# Design review: a minibinder for the sigma-24 subunit of RNA polymerase

The binder covers a helical surface of the target that mixes greasy patches with strongly charged ones. The target is RNA polymerase subunit sigma-24 from an unclassified Aeromicrobium, a member of the protein family that guides the polymerase to promoters. All structures and binding outcomes below were computed, and none has been measured.

Target sequence: MDVAPPPAELPTLDELYRANRLHMVRLAMLLVDDVATAEDVVQDAFAGVAKAWARLESEAAMRAYLRTCVVNTARSVLRRRRTARSYVPPLSPTAPGADEAAVLSEEHREVIEALGTLPQRQREVLVLRHWSSLSEAEVAETLGISRGTVKSSSSRGLAALRSALATRPDRPSPATPDSRDEN

Starting binder sequence: SDRAERLIAYLRAQQALAELGPQPSEESLARLFRSLAEAGGGPDERRMSELARRLFEDPSSASSVARELQRRYPSSGSEVARALERRAERRARR

Co-folded model of the target and the binder:
Amino acid sequence: MDVAPPPAELPTLDELYRANRLHMVRLAMLLVDDVATAEDVVQDAFAGVAKAWARLESEAAMRAYLRTCVVNTARSVLRRRRTARSYVPPLSPTAPGADEAAVLSEEHREVIEALGTLPQRQREVLVLRHWSSLSEAEVAETLGISRGTVKSSSSRGLAALRSALATRPDRPSPATPDSRDEN
Amino acid sequence: SDRAERLIAYLRAQQALAELGPQPSEESLARLFRSLAEAGGGPDERRMSELARRLFEDPSSASSVARELQRRYPSSGSEVARALERRAERRARR
């Protein structure tokens, strides 16, 4: 009996994992506030992709499914934390391993801090729109909200970032010191 | 450039980097480099387009392009520079 093999053009699960793991951990870090939780979220998401493998027909569909799993798992964690009342976020991120050092560059930590000041919905919309390059319709589907709400949340998220950054000292980038002496 | 807009540009640059294939198009490279420059607070569309064209037309230029991006944008460009170097190293081992 001839059983049709999977299409040769699709990645194996191992290839998908290697190509996407760090990017998805960095995505999860933008949604939850500690590395260990972000890694657990991504691990659960890949288990979900493995279960759905046979019905996913393109690498783009596999990445979209993985992204949705990551977002939904992260939202579930945040929901549980809100109801637990006793949860205390870490004062600083857990020290990473070697792979996490590459994930947690100084630039990425600054982004995590800034996005962490936003209401959850605004943060999710900005992350999905700009990190995941989803259309407004795709964000609306992922989050279960209207496209109008996606649009207003994006606008308000950007305004909230401007407000938060205006009340805090600008973090020095590792730019040359010469450009900073005049003022 | 607005700090919030630079943060958004950083997110776009990281996504553009993650989406690069083994033979990226000139446009995908230009999109990445422009987002980097925007994130670093010093946009230079002409230079970013020139770097993208150079790398697209001559993949062996990856190290020189990476060094220039890192020099111009030490914060926003460091991960992209490392990624370009790693891609060049994998190509050289073949």

On the target, Val111, Leu115, Leu126, Leu161 and Leu165 offer hydrophobic contacts, and His23, His130 and Trp131 add aromatic ones. Around them sit acidic residues (Glu107, Glu110, Asp170) and basic ones (Arg26, Arg162). The 94-residue binder lays its first helix across this surface. In the starting model, binder residues Ile8 and Leu11 filled the greasy centre, Asp2 and Glu5 paired with target Arg162, and Arg3 paired with target Asp170. Each mutant below is compared with the parent sequence, meaning the best design up to that point.

1. The first mutant carried Gly40Ala, a swap in the binder's second helix. Gly40 had no steady contact with the target. The model rated the mutant about as likely to bind as the parent sequence, which was kept. Ala40 did not reach the target either, and the one new contact was a hydrogen bond from binder Glu79 to target Ser105. A small change this far from the interface would be expected to matter little.

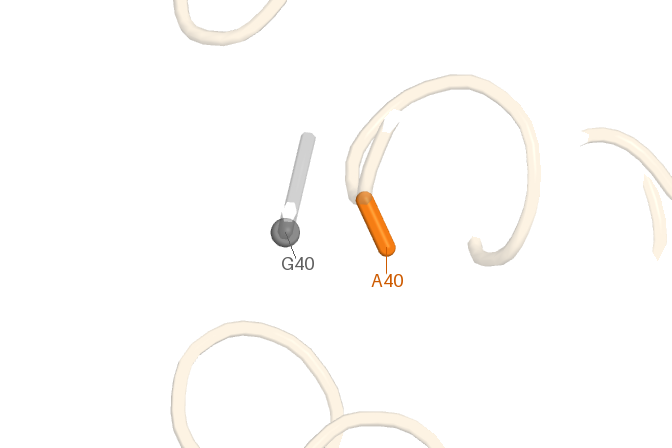
Gly40Ala on the binder, with the old side chain in gray and the new one in orange; target residues are blue in these views, but none lies close enough to be drawn here. Throughout, dashed lines are the polar contacts of just the one model drawn; only those that persist from model to model count as bonds in the text.

2. The next mutant combined Asp2Glu and Arg3Gln, at the start of the binder's first helix. Asp2 had formed a salt bridge with target Arg162. Arg3 had paired with target Asp170, hydrogen-bonded to the backbone of Leu165 and Arg168, and packed against Leu165. By the model, the double mutant was far less likely to bind, and the parent sequence stayed. No reliable pose was predicted, so there were no new contacts to read. Losing the positive charge of Arg3 may have contributed, but the two swaps cannot be separated.

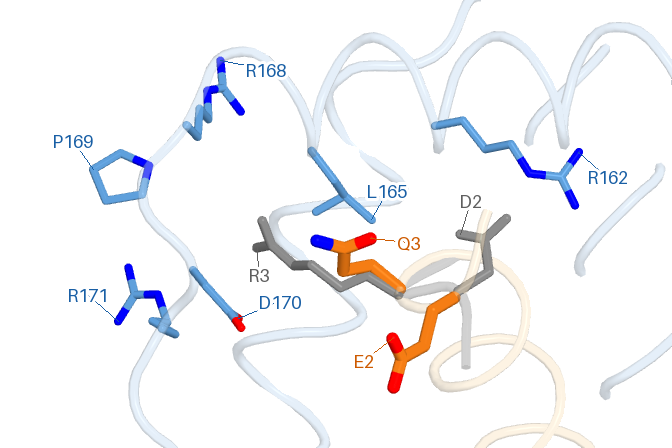
Asp2Glu and Arg3Gln laid onto the earlier design's pose, near target residues Arg162, Leu165, Arg168 and Asp170.

3. Ser75Arg fell in the loop just before the binder's last helix. Ser75 had only grazed target Glu107, Ser173 and Pro174. This mutant was more likely to bind, by the model, and became the new parent sequence. Arg75 formed salt bridges with target Glu106 and Glu110. A positive charge facing an acidic patch is the probable reason.

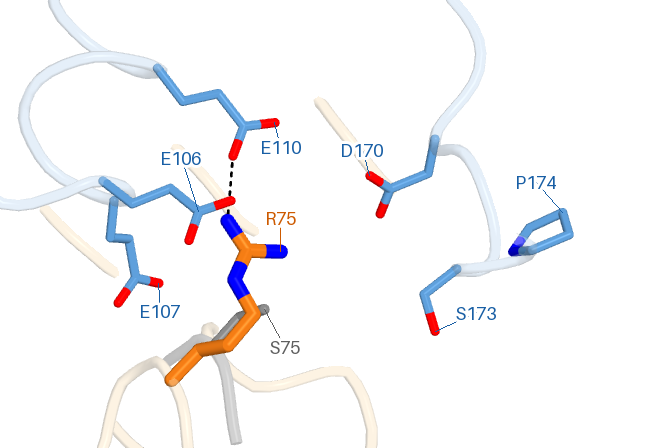
Ser75Arg beside target residues Glu106, Glu107 and Glu110.

4. Arg75Glu reversed the charge at the same position, where Arg75 had been paired with target Glu106 and Glu110. The model made this mutant far less likely to bind, so Arg75 was retained. No dependable pose came back, and the contacts of Glu75 are unknown. Repulsion between Glu75 and the target's glutamates would be a plausible cause.

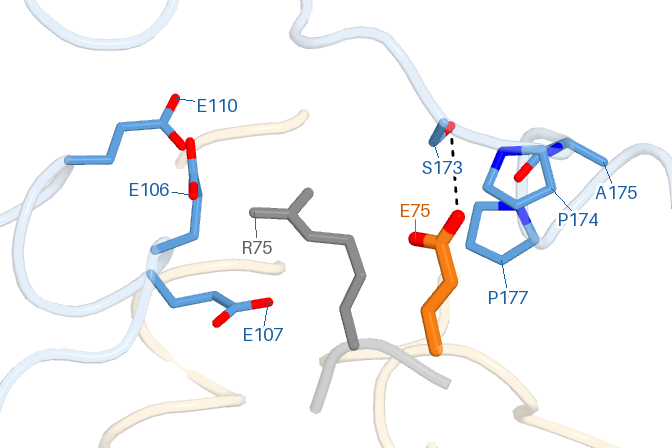
Arg75Glu beside target residues Glu106, Glu107 and Glu110.

5. Gln15Gly removed a whole side chain from the middle of the binder's first helix, where Gln15 had packed against target Trp131. The mutant was predicted more likely to bind than its parent, and Gly15 was carried forward. Gly15 made only slight contact with target His23 and Trp131, while binder Arg12 now packed on target His130. The model also lost the salt bridges from Arg75 to Glu106 and Glu110, and one from binder Arg6 to Asp170, so the contacts do not readily explain the gain. Relief of crowding beside Trp131 is one possibility.

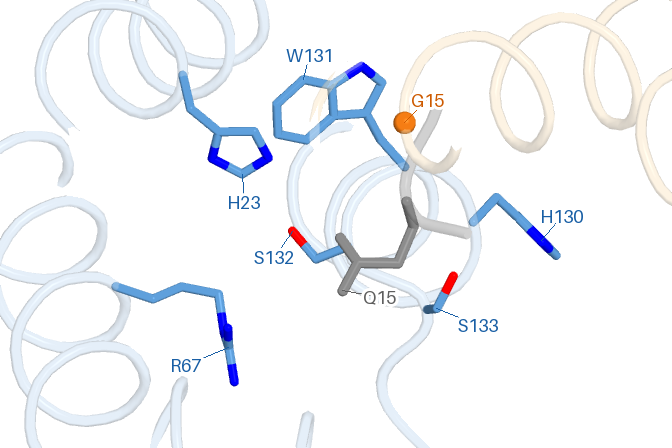
Gln15Gly beside target residues His23, His130 and Trp131.

6. Leu7Val shortened a hydrophobic side chain on the first helix. Leu7 had packed on target Val111 and Leu165. The model judged the mutant less likely to bind, and Leu7 stayed. Val7 kept its contact with Val111 but touched Leu161 instead of Leu165. Binder Leu11 gained a contact with Leu115, while Tyr10 lost its hydrogen bond to Ser105. The shorter side chain probably filled this spot less well.

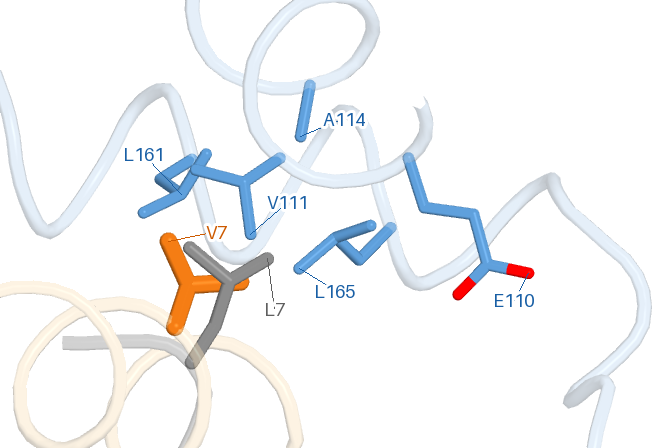
Leu7Val beside target residues Val111, Leu161 and Leu165.

7. Leu7Val returned together with Tyr10Trp. Leu7 had its contacts with target Val111 and Leu165, and Tyr10 had packed on Glu107, His108 and Val111 while hydrogen-bonding to Ser105. Binding was again less likely than for the parent sequence, by the model, and neither swap was kept. Val7 touched Val111 and Leu161. Trp10 packed on His108 and Val111 and hydrogen-bonded to His108, but no longer reached Glu107 or Ser105. Since Leu7Val alone had also fared worse, this pair says little about Trp10 by itself.

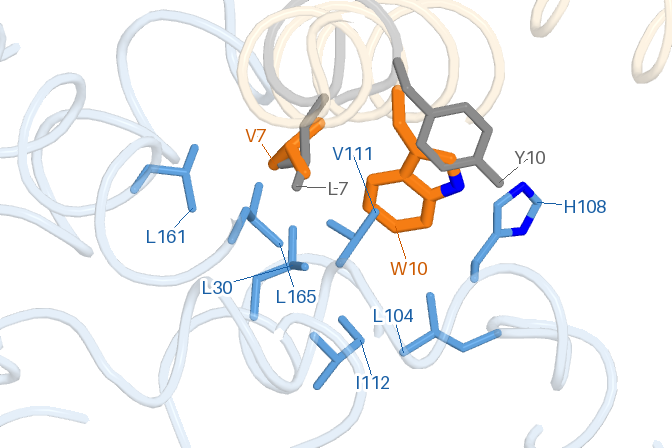
Leu7Val and Tyr10Trp beside target residues His108, Val111, Leu161 and Leu165.

8. Arg3Glu reversed a charge near the start of the first helix. In the parent model, Arg3 formed a salt bridge with target Glu110, hydrogen-bonded to the backbone of Leu165 and Arg168, and packed on Leu165. The mutant came out less likely to bind, and Arg3 was kept. Glu3 still packed on Leu165 but now sat near Glu110, which carries the same negative charge. Repulsion in place of attraction is the likely reason.

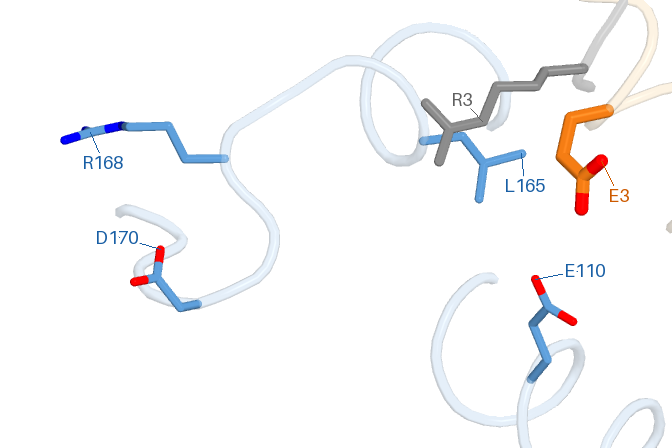
Arg3Glu beside target residues Glu110, Leu165, Arg168 and Asp170.

9. Ala18Ser added a hydroxyl group towards the far end of the first helix, where Ala18 had packed on target His23 and Trp131. The model saw no real difference in the likelihood of binding, and the parent sequence stood. Ser18 formed hydrogen bonds with His23 and Arg26 and still packed on Trp131, but it lost its packing on His23. The new polar contacts may simply have offset that loss.

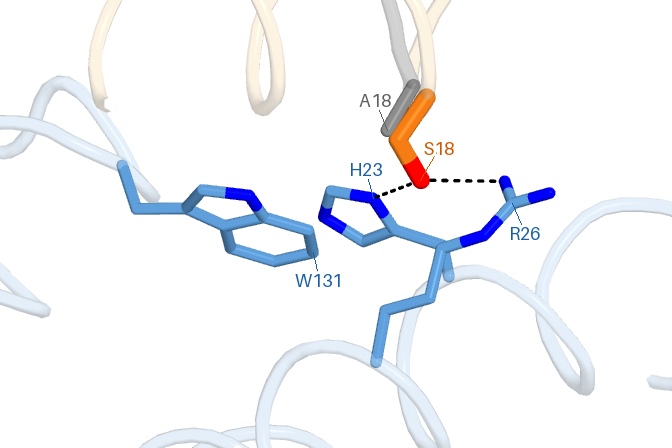
Ala18Ser beside target residues His23, Arg26 and Trp131.

10. Glu19Trp replaced an acidic side chain with a large aromatic one at the next position along. Glu19 had packed on target His23 and hydrogen-bonded to it. This mutant was far less likely to bind, by the model, and Glu19 remained. Trp19 packed on target Arg63 and gave up the contacts with His23. A bulky, uncharged ring seems a poor replacement for an acid beside this basic part of the target.

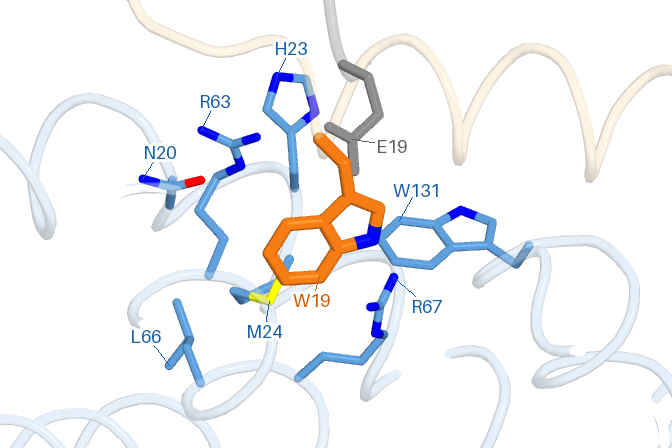
Glu19Trp beside target residues His23, Arg63 and Arg67.

11. Glu5Tyr changed a first-helix residue whose salt bridge with target Arg162 had been present since the start. The model considered the mutant less likely to bind, and Glu5 was retained. Tyr5 packed on Leu158 and Arg162, so contact with the arginine survived without the charge pairing. That lost pairing is the simplest explanation.

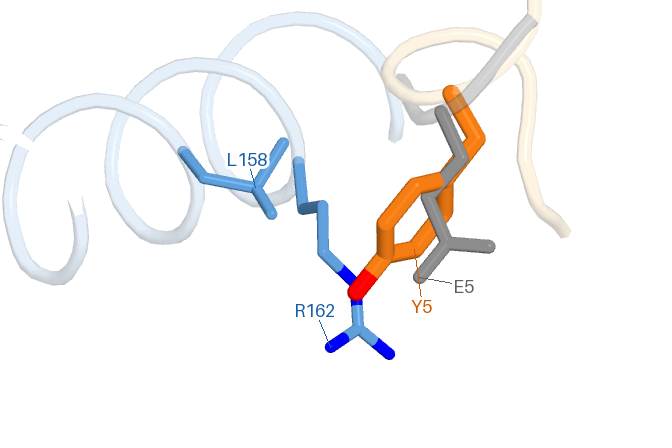
Glu5Tyr beside target residues Leu158 and Arg162.

12. Leu7Lys was combined with Ser76Thr. Leu7 had packed on target Val111 and Leu165, while Ser76, at the start of the last helix, had no steady contact. The double mutant was more likely to bind, by the model, and became the parent sequence. Lys7 kept the packing on Val111 and Leu165 and added salt bridges with Glu107 and Glu110. Thr76 packed on Glu107, and binder Leu11 gained Leu115. Lysine's long chain and positive charge suit this mixed site, but the two swaps were never tested apart.

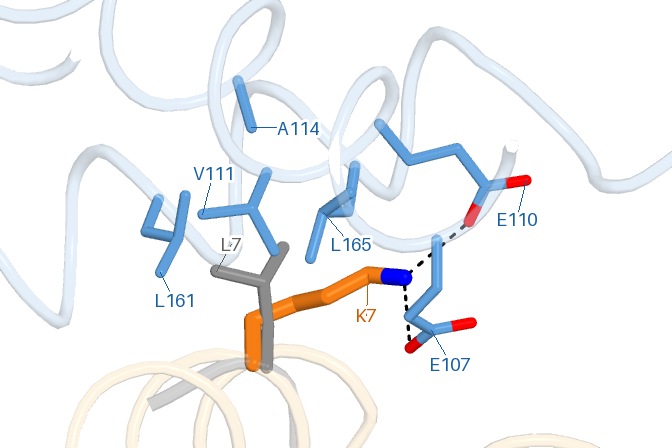
Leu7Lys beside target residues Glu107, Glu110, Val111 and Leu165.

13. Asp2Ala removed the acid that formed a salt bridge with target Arg162. Binding became less likely in the model, and Asp2 was kept. Ala2 had no steady contact, and the predicted pose shifted. Binder Ala4, Ile8 and Leu11 lost their packing on Leu161, Leu126 and Leu115, respectively. Without its charge, residue 2 could no longer pair with Arg162, which may have loosened this end of the helix.

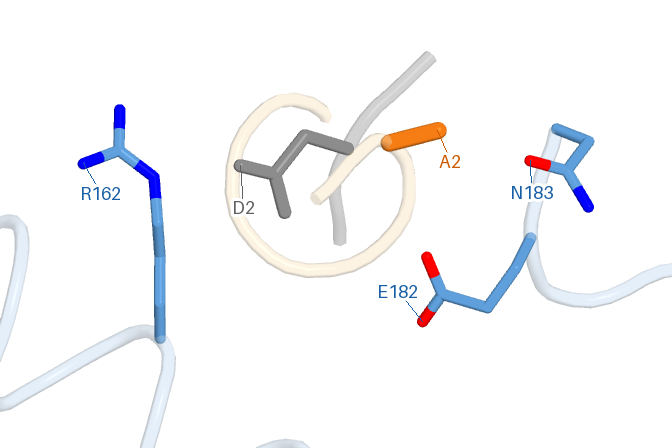
Asp2Ala beside target residues Arg162, Glu182 and Asn183.

14. Tyr10Trp was now tried alone. Tyr10 had packed on target Glu107, His108 and Val111. The model put this mutant below its parent in likelihood of binding, and Tyr10 stayed. Trp10 held Glu107 and His108 but lost Val111, and the pose shifted. Several salt bridges appeared elsewhere, yet Lys7 lost its pairing with Glu107, and Leu11 and Thr76 lost packing. The larger ring may fit less comfortably here.

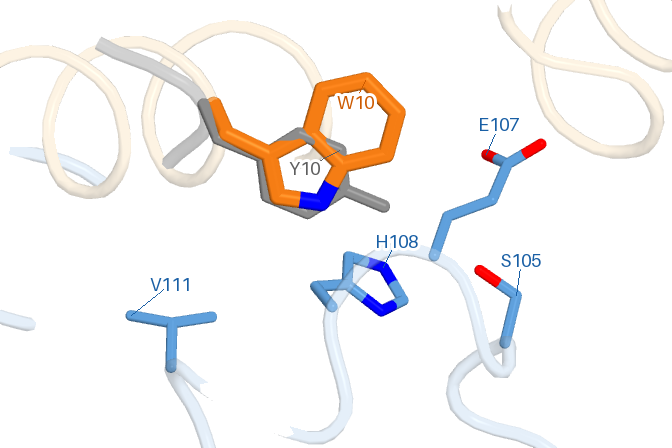
Tyr10Trp alone, beside target residues Ser105, Glu107, His108 and Val111.

15. Tyr10Trp came back with Arg75Ser. Tyr10 had the same three packing partners as before, while Arg75 by now made only slight contact with target Glu107. This mutant too was less likely to bind, by the model, and both swaps were dropped. Trp10 packed on Glu107, His108 and Val111, just as Tyr10 had, and Ser75 still brushed Glu107. The pose shifted and Thr76 lost its packing on Glu107. These contacts explain little, and the effect of Arg75Ser cannot be isolated.

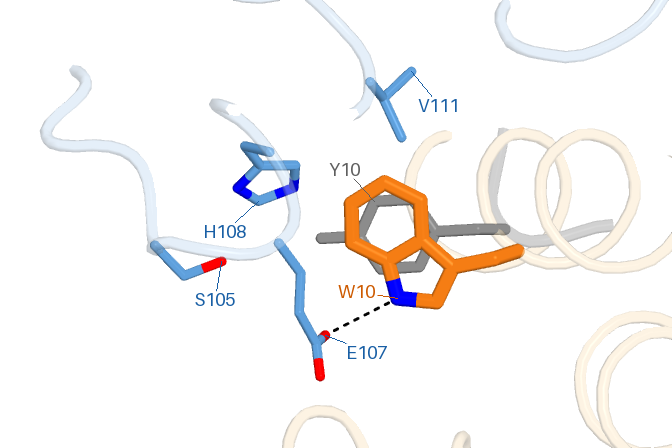
Tyr10Trp from the mutant that also carried Arg75Ser, beside target residues Ser105, Glu107, His108 and Val111.

16. Tyr10His placed a smaller, more polar ring at the same position, where Tyr10 had packed on target Glu107, His108 and Val111. The mutant was far less likely to bind, by the model, and was not carried forward. His10 made no steady contact, and the pose shifted. Glu5 and Gln14 gained packing, but Asp2 lost its salt bridge with Arg162 and Arg3 its packing on Leu165. Histidine was probably too small and polar to replace tyrosine's packing.

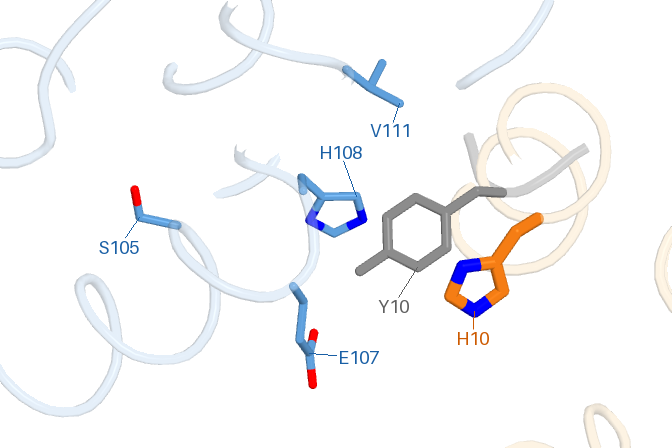
Tyr10His beside target residues Ser105, Glu107, His108 and Val111.

17. Gln14Ala trimmed a first-helix side chain that had only lightly touched target Trp131. The prediction moved towards weaker binding, with the mutant less likely to bind than the parent sequence, which was kept. Ala14 lightly touched both His108 and Trp131. The contacts do not account for the drop, though the loss of a longer, polar side chain may have played a part.

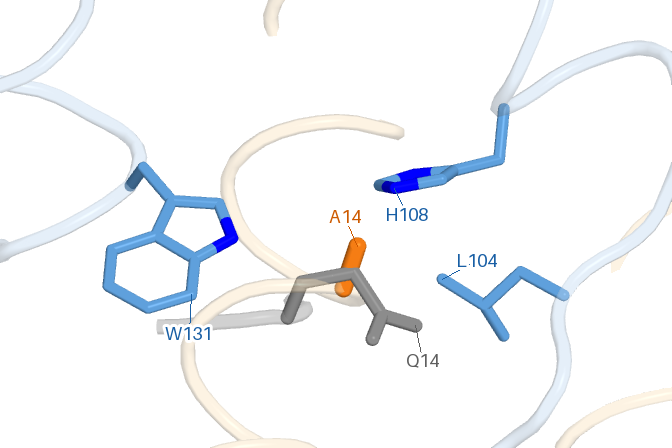
Gln14Ala beside target residues Leu104, His108 and Trp131.

18. Thr76Asp introduced an acid at the start of the last helix, where Thr76 had packed on target Glu107. By the model, the mutant was less likely to bind, and Thr76 stayed. Asp76 lay close to Glu107, another negative charge, and Leu11 lost its contact with Leu115. Repulsion between the two acids is the likely problem.

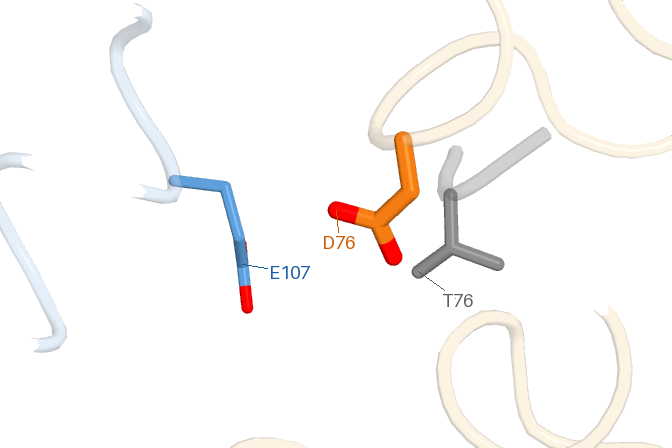
Thr76Asp beside target residue Glu107.

The best design was therefore the parent sequence from the twelfth mutant, carrying Leu7Lys, Gln15Gly, Ser75Arg and Ser76Thr. The model rated it far more likely to bind than the starting design.

Final binder sequence: SDRAERKIAYLRAQGALAELGPQPSEESLARLFRSLAEAGGGPDERRMSELARRLFEDPSSASSVARELQRRYPRTGSEVARALERRAERRARR

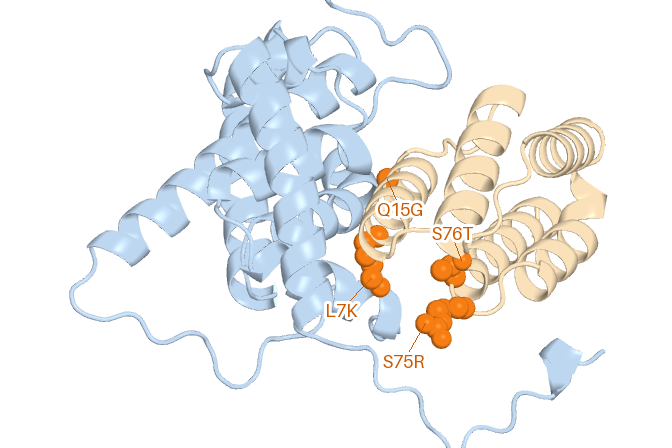
The whole final complex, with the target in pale blue, the binder in pale orange, and the side chains that differ from the start shown as orange spheres.

**What this target wants from a binder**

The predictions favor a first helix that matches the target's charges at its edges and its greasy surface in the middle. Facing target Arg162, binder positions 2 and 5 should be acidic: Asp2Ala and Glu5Tyr both lost ground. Position 3 should stay arginine, near target Glu110 and Asp170, and a glutamate there should be avoided.

Position 7 needs length. Valine fell short, while lysine can pack on Val111 and Leu165 and also reach Glu107 and Glu110, although its benefit was seen only alongside Ser76Thr. Position 10 favors tyrosine over tryptophan, and more strongly over histidine. Ile8 and Leu11 supply much of the hydrophobic contact in the final model, but neither was varied.

Near Trp131, the predictions favor glutamine over alanine at position 14 and glycine over glutamine at position 15, for reasons the contacts leave unclear. Position 18 tolerates either alanine or serine, and position 19 should not be tryptophan.

Close to the target's glutamates, acids are best avoided at positions 75 and 76. Arginine improved on serine at position 75 when first introduced, even though its salt bridges were absent from later models. Threonine is favored over aspartate at position 76, but its advantage over serine remains unproven.